The target is a POPDC1-3 domain-containing protein from Neoptera.

Target sequence: MLMNMAQVFHILYQLRPVKFDPELEEVYHTLFEPFKLNRLQFKRMVGADFAQIMSLHAGEAYAVQNLTRTDRLGLLLSGKVNVLSDNQFLHPILPCEFLDSPEFESSRNTVDDKFKVSIVAASTCRYLYWQRSALEYLFVKDNYIATLLTTLIARDIATKLYAMNNKIVTAKGSHLDIRLPSITSSLTSGESTNPQFGQKRLTEVSSKQYEVILTRVIYNSG

Starting minibinder sequence: SEKEKKELKEIRLNELAKRVYEAMKEEIYDYYAKNGFDKEKMEKDLKALKLEDIREQLKNNGWFD

Predicted structure:
């Protein structure tokens, strides 16, 4: 029965757990697992067919204001990056945040679209990036990945808008009327939510609206 | 043409503003699910969130120039 044993080993090999290096494991658990993306889908999305992993030394630029063209989407894996405009610090970028979500969304197939900010490593960094064409192909092949990434991109832009809004208020004494200081405080702290939150969300929300909230599990990715 | 490029940028701005608006609403829902549900405060935050404010902030940051 050696043929049957070979078939069993083949099946077990296909079912083995997908493993990632520690930085990709953190990205998966933070951003994608809460949205129920399985590990095989994640492996495909970040694999060499679609994405590349690169490093930056401290002081090295991911993008230079008015010089670098927008043609990709980058996700920070480790280290810290600073966003600058006219040599003025705007906000940091931390692991599991996109480097260029606003620029990715604002640009389409034009050679004249250049970064309006510089994006510079504050420490040694590793990042993952997709070329725009690779993402477009992936979106056609898998509508769930398309929906998930566009949602994550929009959330990342929301975070950047809150960071920029706080800076405008501080510098000029004016206020743009976005009234989410508790969310801004949580996001700007750079810390994940208290683990106990997940337990309460499962037991305390009963309305139809909150059933939708429970299925999202967004705070577990943060 | 430059006119067509400018009109396309306005369409992208409006589309992105809607997506960011929806993402911010989801953040509000998730915040109150995480930090203790308070319907009155949540509804106040939802009413304070306005699509036009998000659109203007995206425009003012220069990403769609």
């Amino acid at each position: 029965m050696l043929m049957n044993m070979a078939q069993v080993f083949h099946i077990l090999y296909q079912l083995r757990p997908v493993k990632f290096d520690p930085e990709l494991e953190e990205v998966y658990h933070t951003l994608f697992e809460p949205f129920k993306l399985n590990r095989l889908q994640f492996k495909r999305m970040v694999g060499a067919d679609f994405a590349q992993i690169m490093s930056l030394h401290a002081g090295e630029a991911y993008a230079v204001q008015n010089l670098t063209r927008t043609d990709r989407l980058g996700l920070l894996l480790s280290g810290k990056v600073n966003v600058l405009s006219d040599n003025q610090f705007l906000h940091p970028i931390l692991p599991c945040e996109f480097l260029d979500s606003p620029e990715f969304e604002s640009s389409r197939n034009t050679v004249d679209d250049k970064f309006k900010v510089s994006i510079v490593a504050a420490s040694t960094c590793r990042y993952l990036y997709w070329q725009r064409s690779a993402l477009e192909y992936l979106f056609v092949k898998d509508n769930y990945i398309a929906t998930l990434l566009t949602t994550l991109i929009a959330r990342d832009i929301a975070t950047k808008l809150y960071a920029m809004n706080n800076k405008i208020v501080t510098a000029k004494g004016s206020h743009l009327d976005i009234r989410l200081p508790s969310i801004t405080s949580s996001l700007t702290s750079g810390e994940s939510t208290n683990p106990q939150f997940g337990q309460k969300r499962l037991t305390e929300v009963s309305s139809k609206q909150y059933e939708v909230i429970l299925t999202r599990v967004i705070y577990n990715s943060g | 043409s430059e006119k067509e490029k400018k009109e396309l940028k306005e369409i992208r701005l409006n589309e992105l503003a809607k997506r960011v608006y929806e993402a911010m609403k989801e953040e509000i829902y998730d915040y109150y699910a995480k930090n203790g549900f308070d319907k009155e405060k949540m509804e106040k935050d939802l009413k304070a969130l306005k699509l036009e404010d998000i659109r203007e902030q995206l425009k003012n940051n220069g990403w769609f120039d």

All structures and effects on binding described here are computed predictions, not measurements.

The first mutant, Q57M, ranks about the same as the starting design, which remains the template, meaning the best design so far and the one each swap is made on. Gln57, in the binder's third helix, only grazes the target's Leu161, Asn165, Leu176 and Ile178. Methionine settles against Leu161 and Asn165, and a shift in the pose takes binder Arg12 away from the like charge of target Arg108. These changes look helpful but bring no net gain.

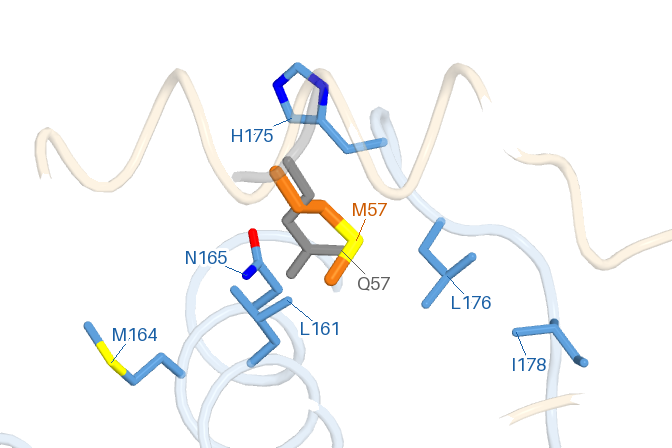
Q57M, with the old side chain in gray, the new one in orange and target residues, including Leu161, Asn165, Leu176 and Ile178, in blue. These views use one predicted model apiece and draw its polar contacts as dashes; only those that persist from model to model count as bonds in the text.

Q57I, at the same position, ranks lower than the template. Isoleucine rests against the target's Leu161 and Ile178, so the mutant is not short of hydrophobic contact. Unlike glutamine and methionine, isoleucine branches next to the backbone, and this stiffer shape may fit the helix or the interface less comfortably. Gln57 stays.

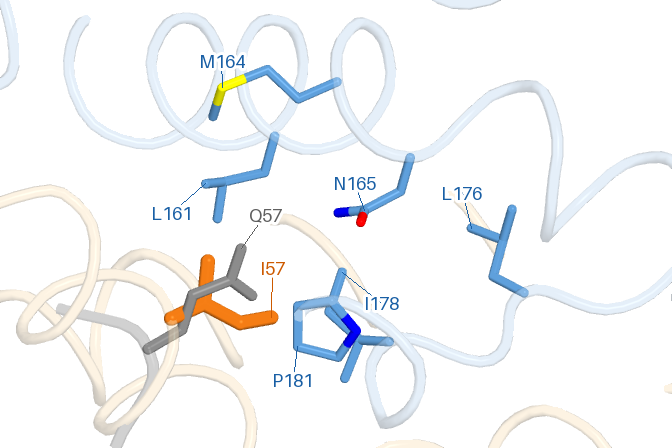
Q57I beside the target's Leu161, Asn165 and Ile178.

With Y31D, in the binder's first helix, the ranking is essentially unchanged. Tyr31 lies against target Ser182, whereas aspartate finds no lasting partner. In the shifted pose, binder Arg12 gains a hydrogen bond to the backbone of target Arg108, and binder Asp30 gains one to target Gln209. These may offset the lost ring, or the ring may contribute little. The swap is not kept.

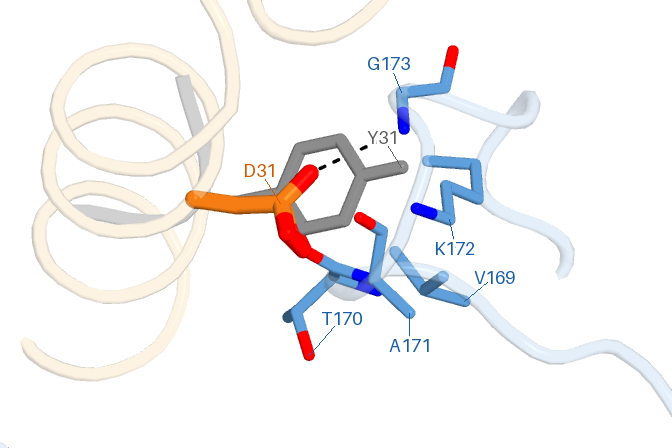
Y31D, with the old binder laid onto the new pose, near target residues Val169 to Gly173.

F64Y ranks far lower and is dropped. Phe64 sits in the loop at the binder's C-terminus and leans on target Ser106. With tyrosine there, the binder cannot be placed on the target with confidence. The only addition is a hydroxyl group, which suggests that the tip of the ring lies somewhere with no room for it or no partner for a polar group.

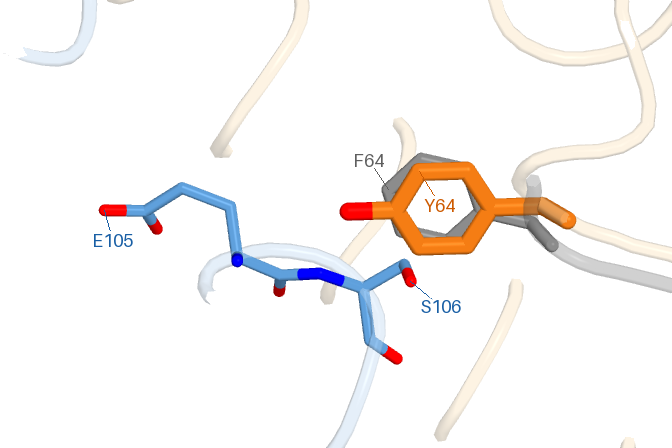
F64Y laid onto the template's pose, with the target's Glu105 and Ser106.

The F64I mutant ranks lower than the template. Isoleucine still meets target Ser106, but the pose moves and the neighboring binder residue, Trp63, loses its hydrogen bond to target Glu103. Touching Ser106 is evidently not enough. A branched side chain may support the loop less well than the flat phenyl ring, which the template retains.

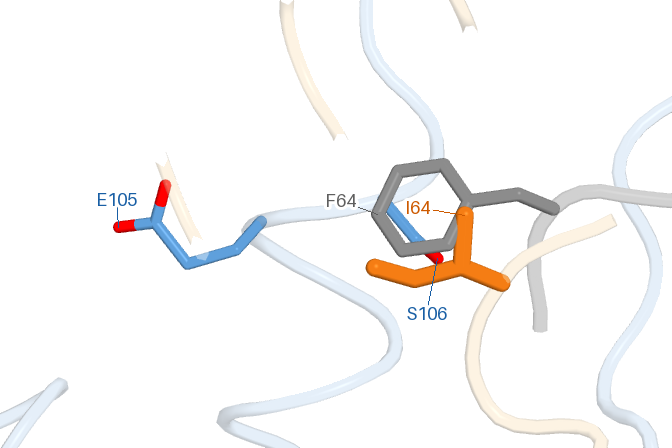
F64I next to Glu105 and Ser106 of the target.

In the third helix, I54E ranks far lower. Ile54 makes only glancing contact with target Leu161, yet the glutamate mutant has no reliable predicted pose. Losing so light a contact hardly explains the drop. More likely the position needs to be nonpolar, perhaps because it helps hold the binder's helices together, where burying a charge would be costly. The swap is discarded.

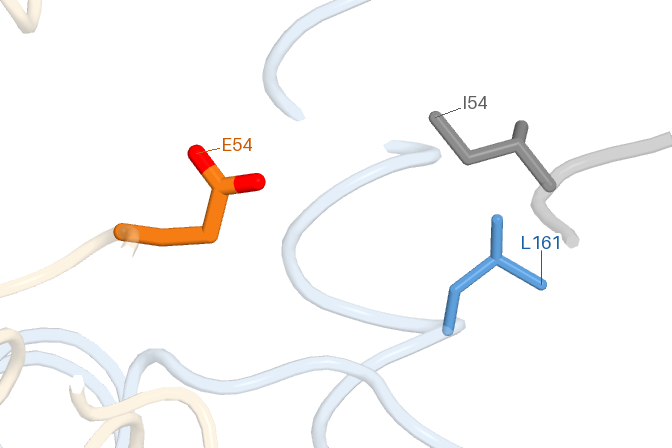
I54E laid onto the template's pose, with target Leu161.

K34L leaves the ranking about where it was. Neither lysine nor leucine at this first-helix position keeps up any contact with the target, so the added hydrophobic surface has nothing there to cover. The pose adjusts and brings binder Met24 against target Ile178, without a clear benefit. The template keeps Lys34.

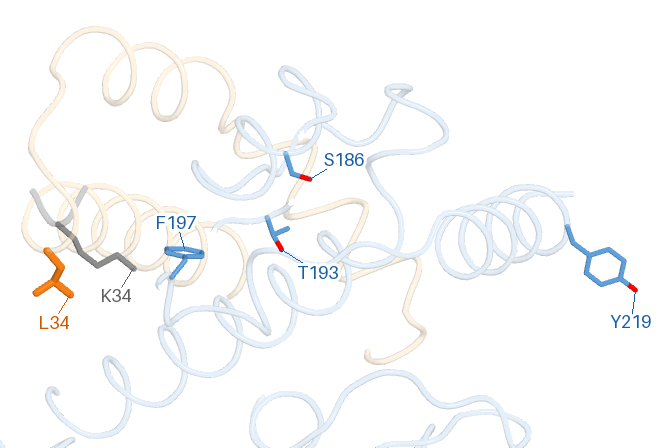
K34L shown with the target's Ser186, Thr193, Phe197 and Tyr219.

R12I, earlier in the first helix, ranks far below the template. Binder Arg12 lies against target Arg108, which puts positive charges close together. Isoleucine removes that apparent repulsion, but the prediction no longer settles on a binding position. The long arginine side chain may provide packing that outweighs the charge penalty, or it may suit this helix better than a branched residue does. Arg12 is retained.

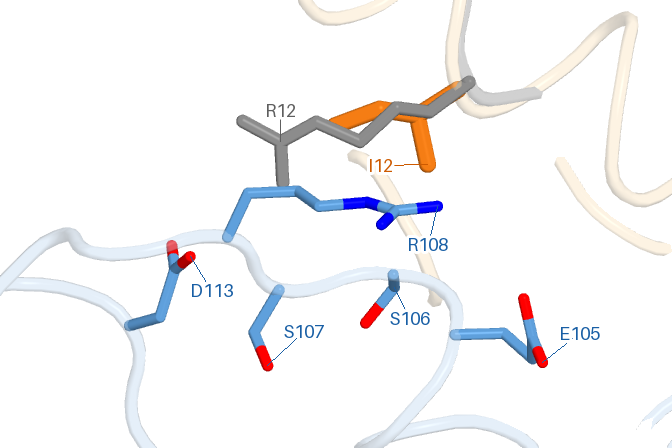
R12I laid onto the template's pose, with target residues Glu105 to Arg108 and Asp113.

The Y29R mutant ranks level with the template and is not carried forward. Tyr29, in the first helix, rests on target Ile213, while arginine holds no stable contact. As the binder shifts, its Arg19 meets target Thr150 and its Val20 meets target Ala154. Packing gained along the middle of the helix may make up for what is lost at Ile213.

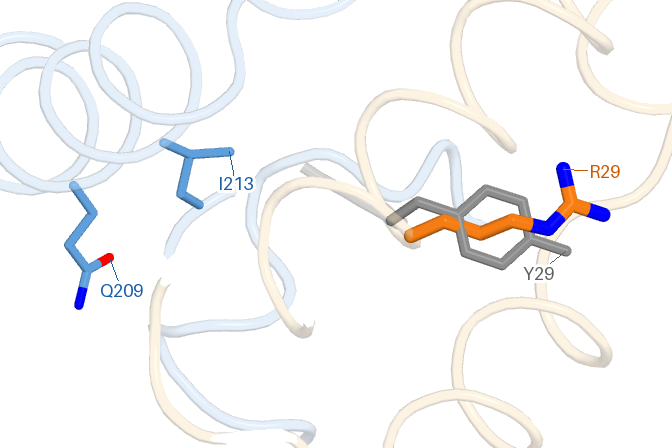
Y29R with Gln209 and Ile213 of the target.

I54V ranks higher. Valine, like the isoleucine it replaces, only brushes target Leu161, so the direct contact does not explain the gain. The visible change is elsewhere, as the pose shifts and binder Val20 comes against target Ala154. Taken together with I54E, this suggests that the position should stay nonpolar and that a slightly smaller side chain lets the binder seat better. The I54V mutant becomes the template.

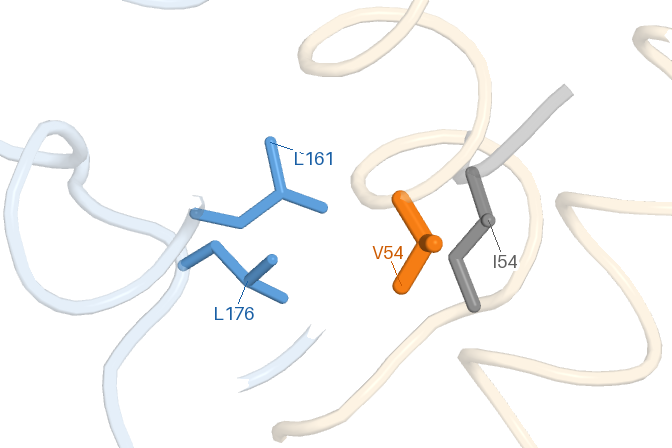
I54V near the target's Leu161 and Leu176.

On this template, F64L ranks far lower. Leucine keeps the contact with target Ser106, but the binder moves. Its Lys9 loses a salt bridge to target Asp113, its Glu26 loses one to target Arg155, and its Trp63 no longer hydrogen bonds to target Glu103. No single loss can be blamed. Since tyrosine and isoleucine also fall short, the likeliest reading is that the loop depends on the particular shape and nonpolar character of Phe64, which stays.

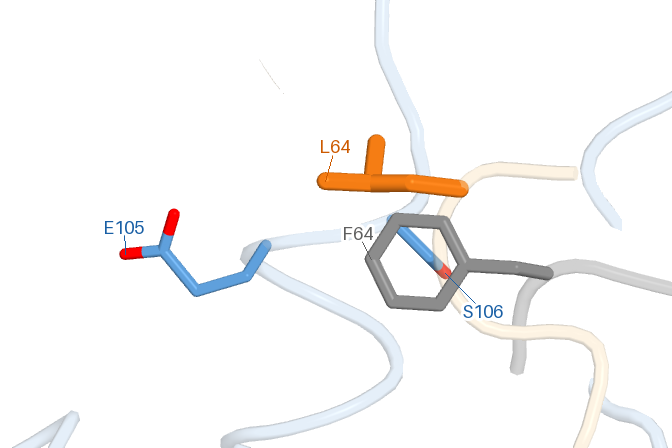
F64L beside target residues Glu105 and Ser106.

E26V makes no real difference to the ranking. In the template, Glu26 of the first helix forms a salt bridge with target Arg155. Valine gives this up and lies against target Tyr210 instead. Either the hydrophobic contact is a fair trade for the charge pair or neither matters much. The template is unchanged.

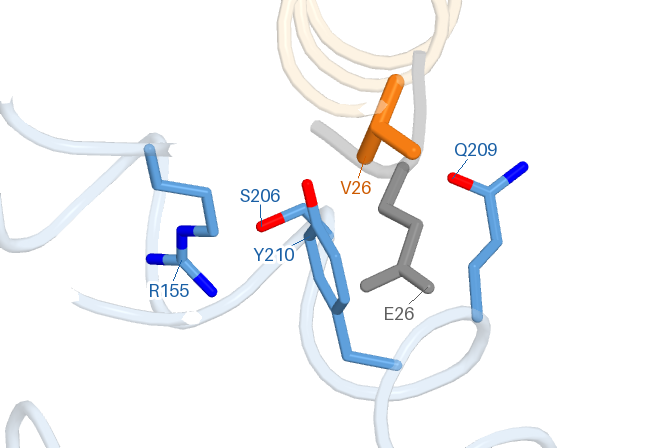
E26V among the target's Arg155, Ser206, Gln209 and Tyr210.

The R19V mutant ranks far lower than the template. Arg19 reaches from the middle of the first helix to form a salt bridge with target Glu105 and to touch target Thr150, while sitting near the like charge of target Arg108. Valine is short and uncharged, and it only skims target Ala154. The loss of reach and charge probably accounts for the drop, which a new contact between binder Gln57 and target Asn165 does not repair. Arg19 is kept.

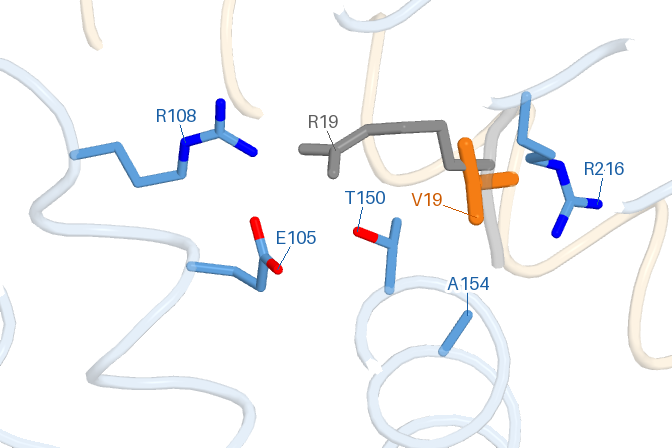
R19V with the target's Glu105, Arg108, Thr150 and Ala154.

E56Y, in the third helix, ranks on a par with the template. Glu56 has no steady partner on the target, whereas tyrosine lies along the target's Val169, Thr170 and Ala171. The shifted pose also brings binder Met24 to target Ile178 and binder Asp53 to target Leu176, while binder Glu26 loses its salt bridge to target Arg155. A wider footprint does not translate into stronger predicted binding here, and the swap is left out.

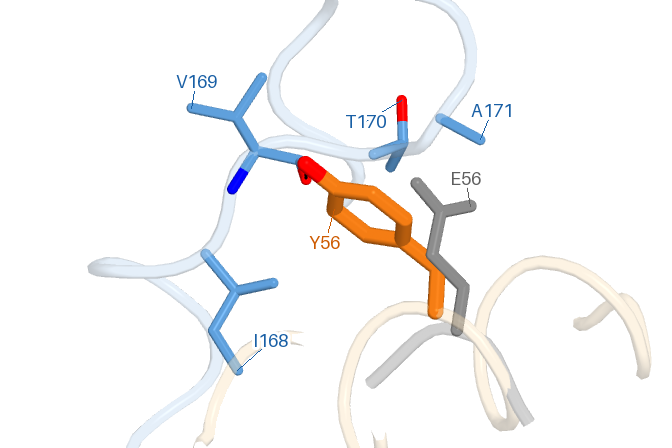
E56Y alongside target residues Ile168 to Ala171.

With M24A, the design ranks lower. Met24 extends from the first helix onto the target's Ala158 and Leu161, a nonpolar patch well suited to a long, flexible side chain. Alanine touches target Tyr162 instead, and binder Val20 comes away from target Ala154. A methyl group seems too small to cover the patch and hold the helix in the same place, so Met24 remains.

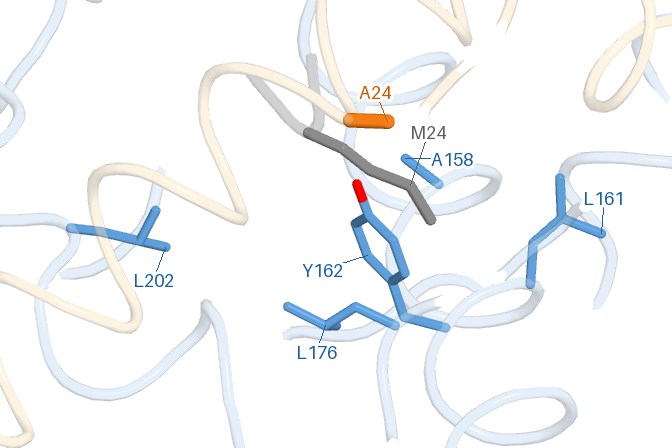
M24A facing the target's Ala158, Leu161 and Tyr162.

K41W, in the second helix, ranks about the same and is not adopted. Lys41 makes no lasting contact with the target, and even the bulky tryptophan finds none. The pose shifts and the salt bridge between binder Glu26 and target Arg155 disappears, again without an evident cost, which suggests that this pair is dispensable.

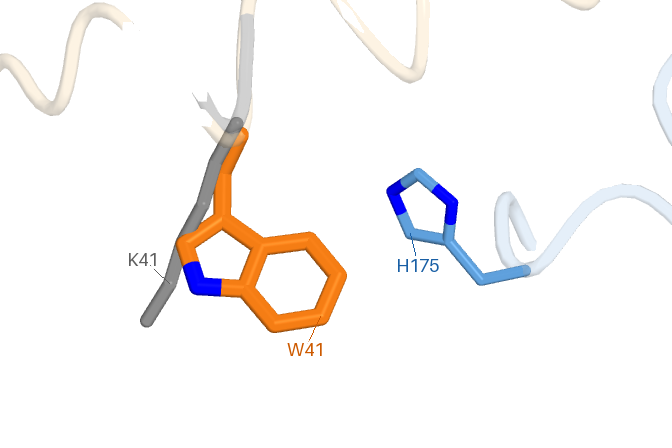
K41W, with the old binder laid onto the new pose, and target His175.

L16V ranks far higher than the template and replaces it. Leu16, in the first helix, lies against the target's Glu105 and Ile157, and the shorter valine keeps only the Glu105 contact. In the new pose, binder Glu26 gains a salt bridge with target Arg216, while binder Trp63 loses its hydrogen bond to target Glu103. The local contacts do not explain so large a gain, but less bulk here may let the whole helix lie more favorably along the target. The result also argues that losing the Trp63 hydrogen bond is not, by itself, what hurts F64I and F64L.

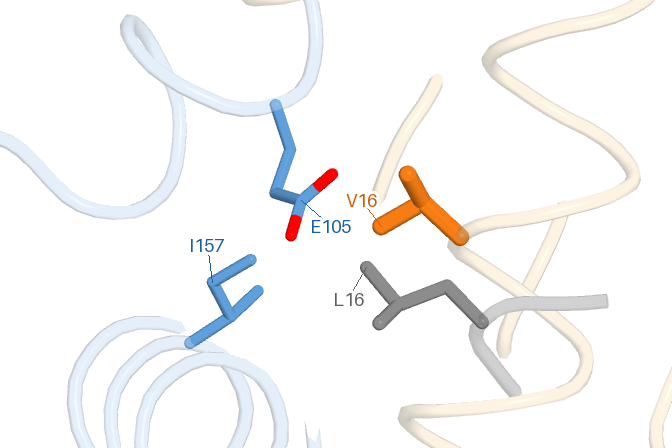
L16V with Glu105 and Ile157 of the target.

The best design overall is L16V/I54V, which ranks far higher than the starting design and has a confidently predicted interface.

Final sequence: SEKEKKELKEIRLNEVAKRVYEAMKEEIYDYYAKNGFDKEKMEKDLKALKLEDVREQLKNNGWFD

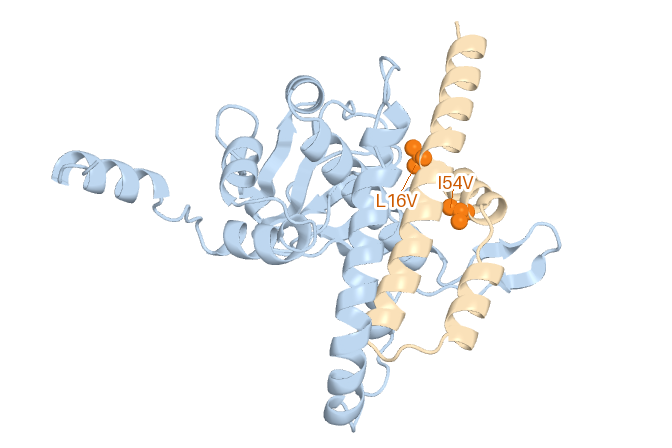
The whole final complex, with the target in pale blue, the binder in pale orange and the side chains changed by L16V/I54V as orange spheres.

The predictions favor a binder that lays nonpolar side chains along the target helix running from Ala154 to Tyr162. Binder Val20, Ala23 and Met24 cover this stretch, and binder Leu58 joins them at target Leu161. Position 24 does better with the length of methionine than with alanine. At binder positions 16 and 54, by contrast, valine is preferred to the larger leucine and isoleucine, most markedly at 16.

The binder's C-terminal loop contributes aromatic rings. Trp63 lies against the target's Pro102, Lys160 and Leu161 and makes a backbone hydrogen bond to its Ser106. Position 64, also against Ser106, favors phenylalanine over every replacement tried.

Long, charged side chains flank the nonpolar center. Binder Lys5 and Lys9 pair with target Asp113, and binder Glu26 pairs with target Arg216, although no swap tests these particular pairs directly. Arginine is favored at binder positions 12 and 19 despite the nearby target Arg108. In the final design, Arg19 keeps its contact with target Thr150 but not its salt bridge to target Glu105, so its reach may matter as much as its charge.

The predictions argue against short, branched residues in place of those arginines, a negative charge at position 54, isoleucine at 57, alanine at 24 and even conservative swaps of Phe64. They give no reward for the swaps tried at binder positions 26, 29, 31, 34, 41 and 56, even where these add contact. The gains come from slightly trimming nonpolar side chains while keeping them nonpolar.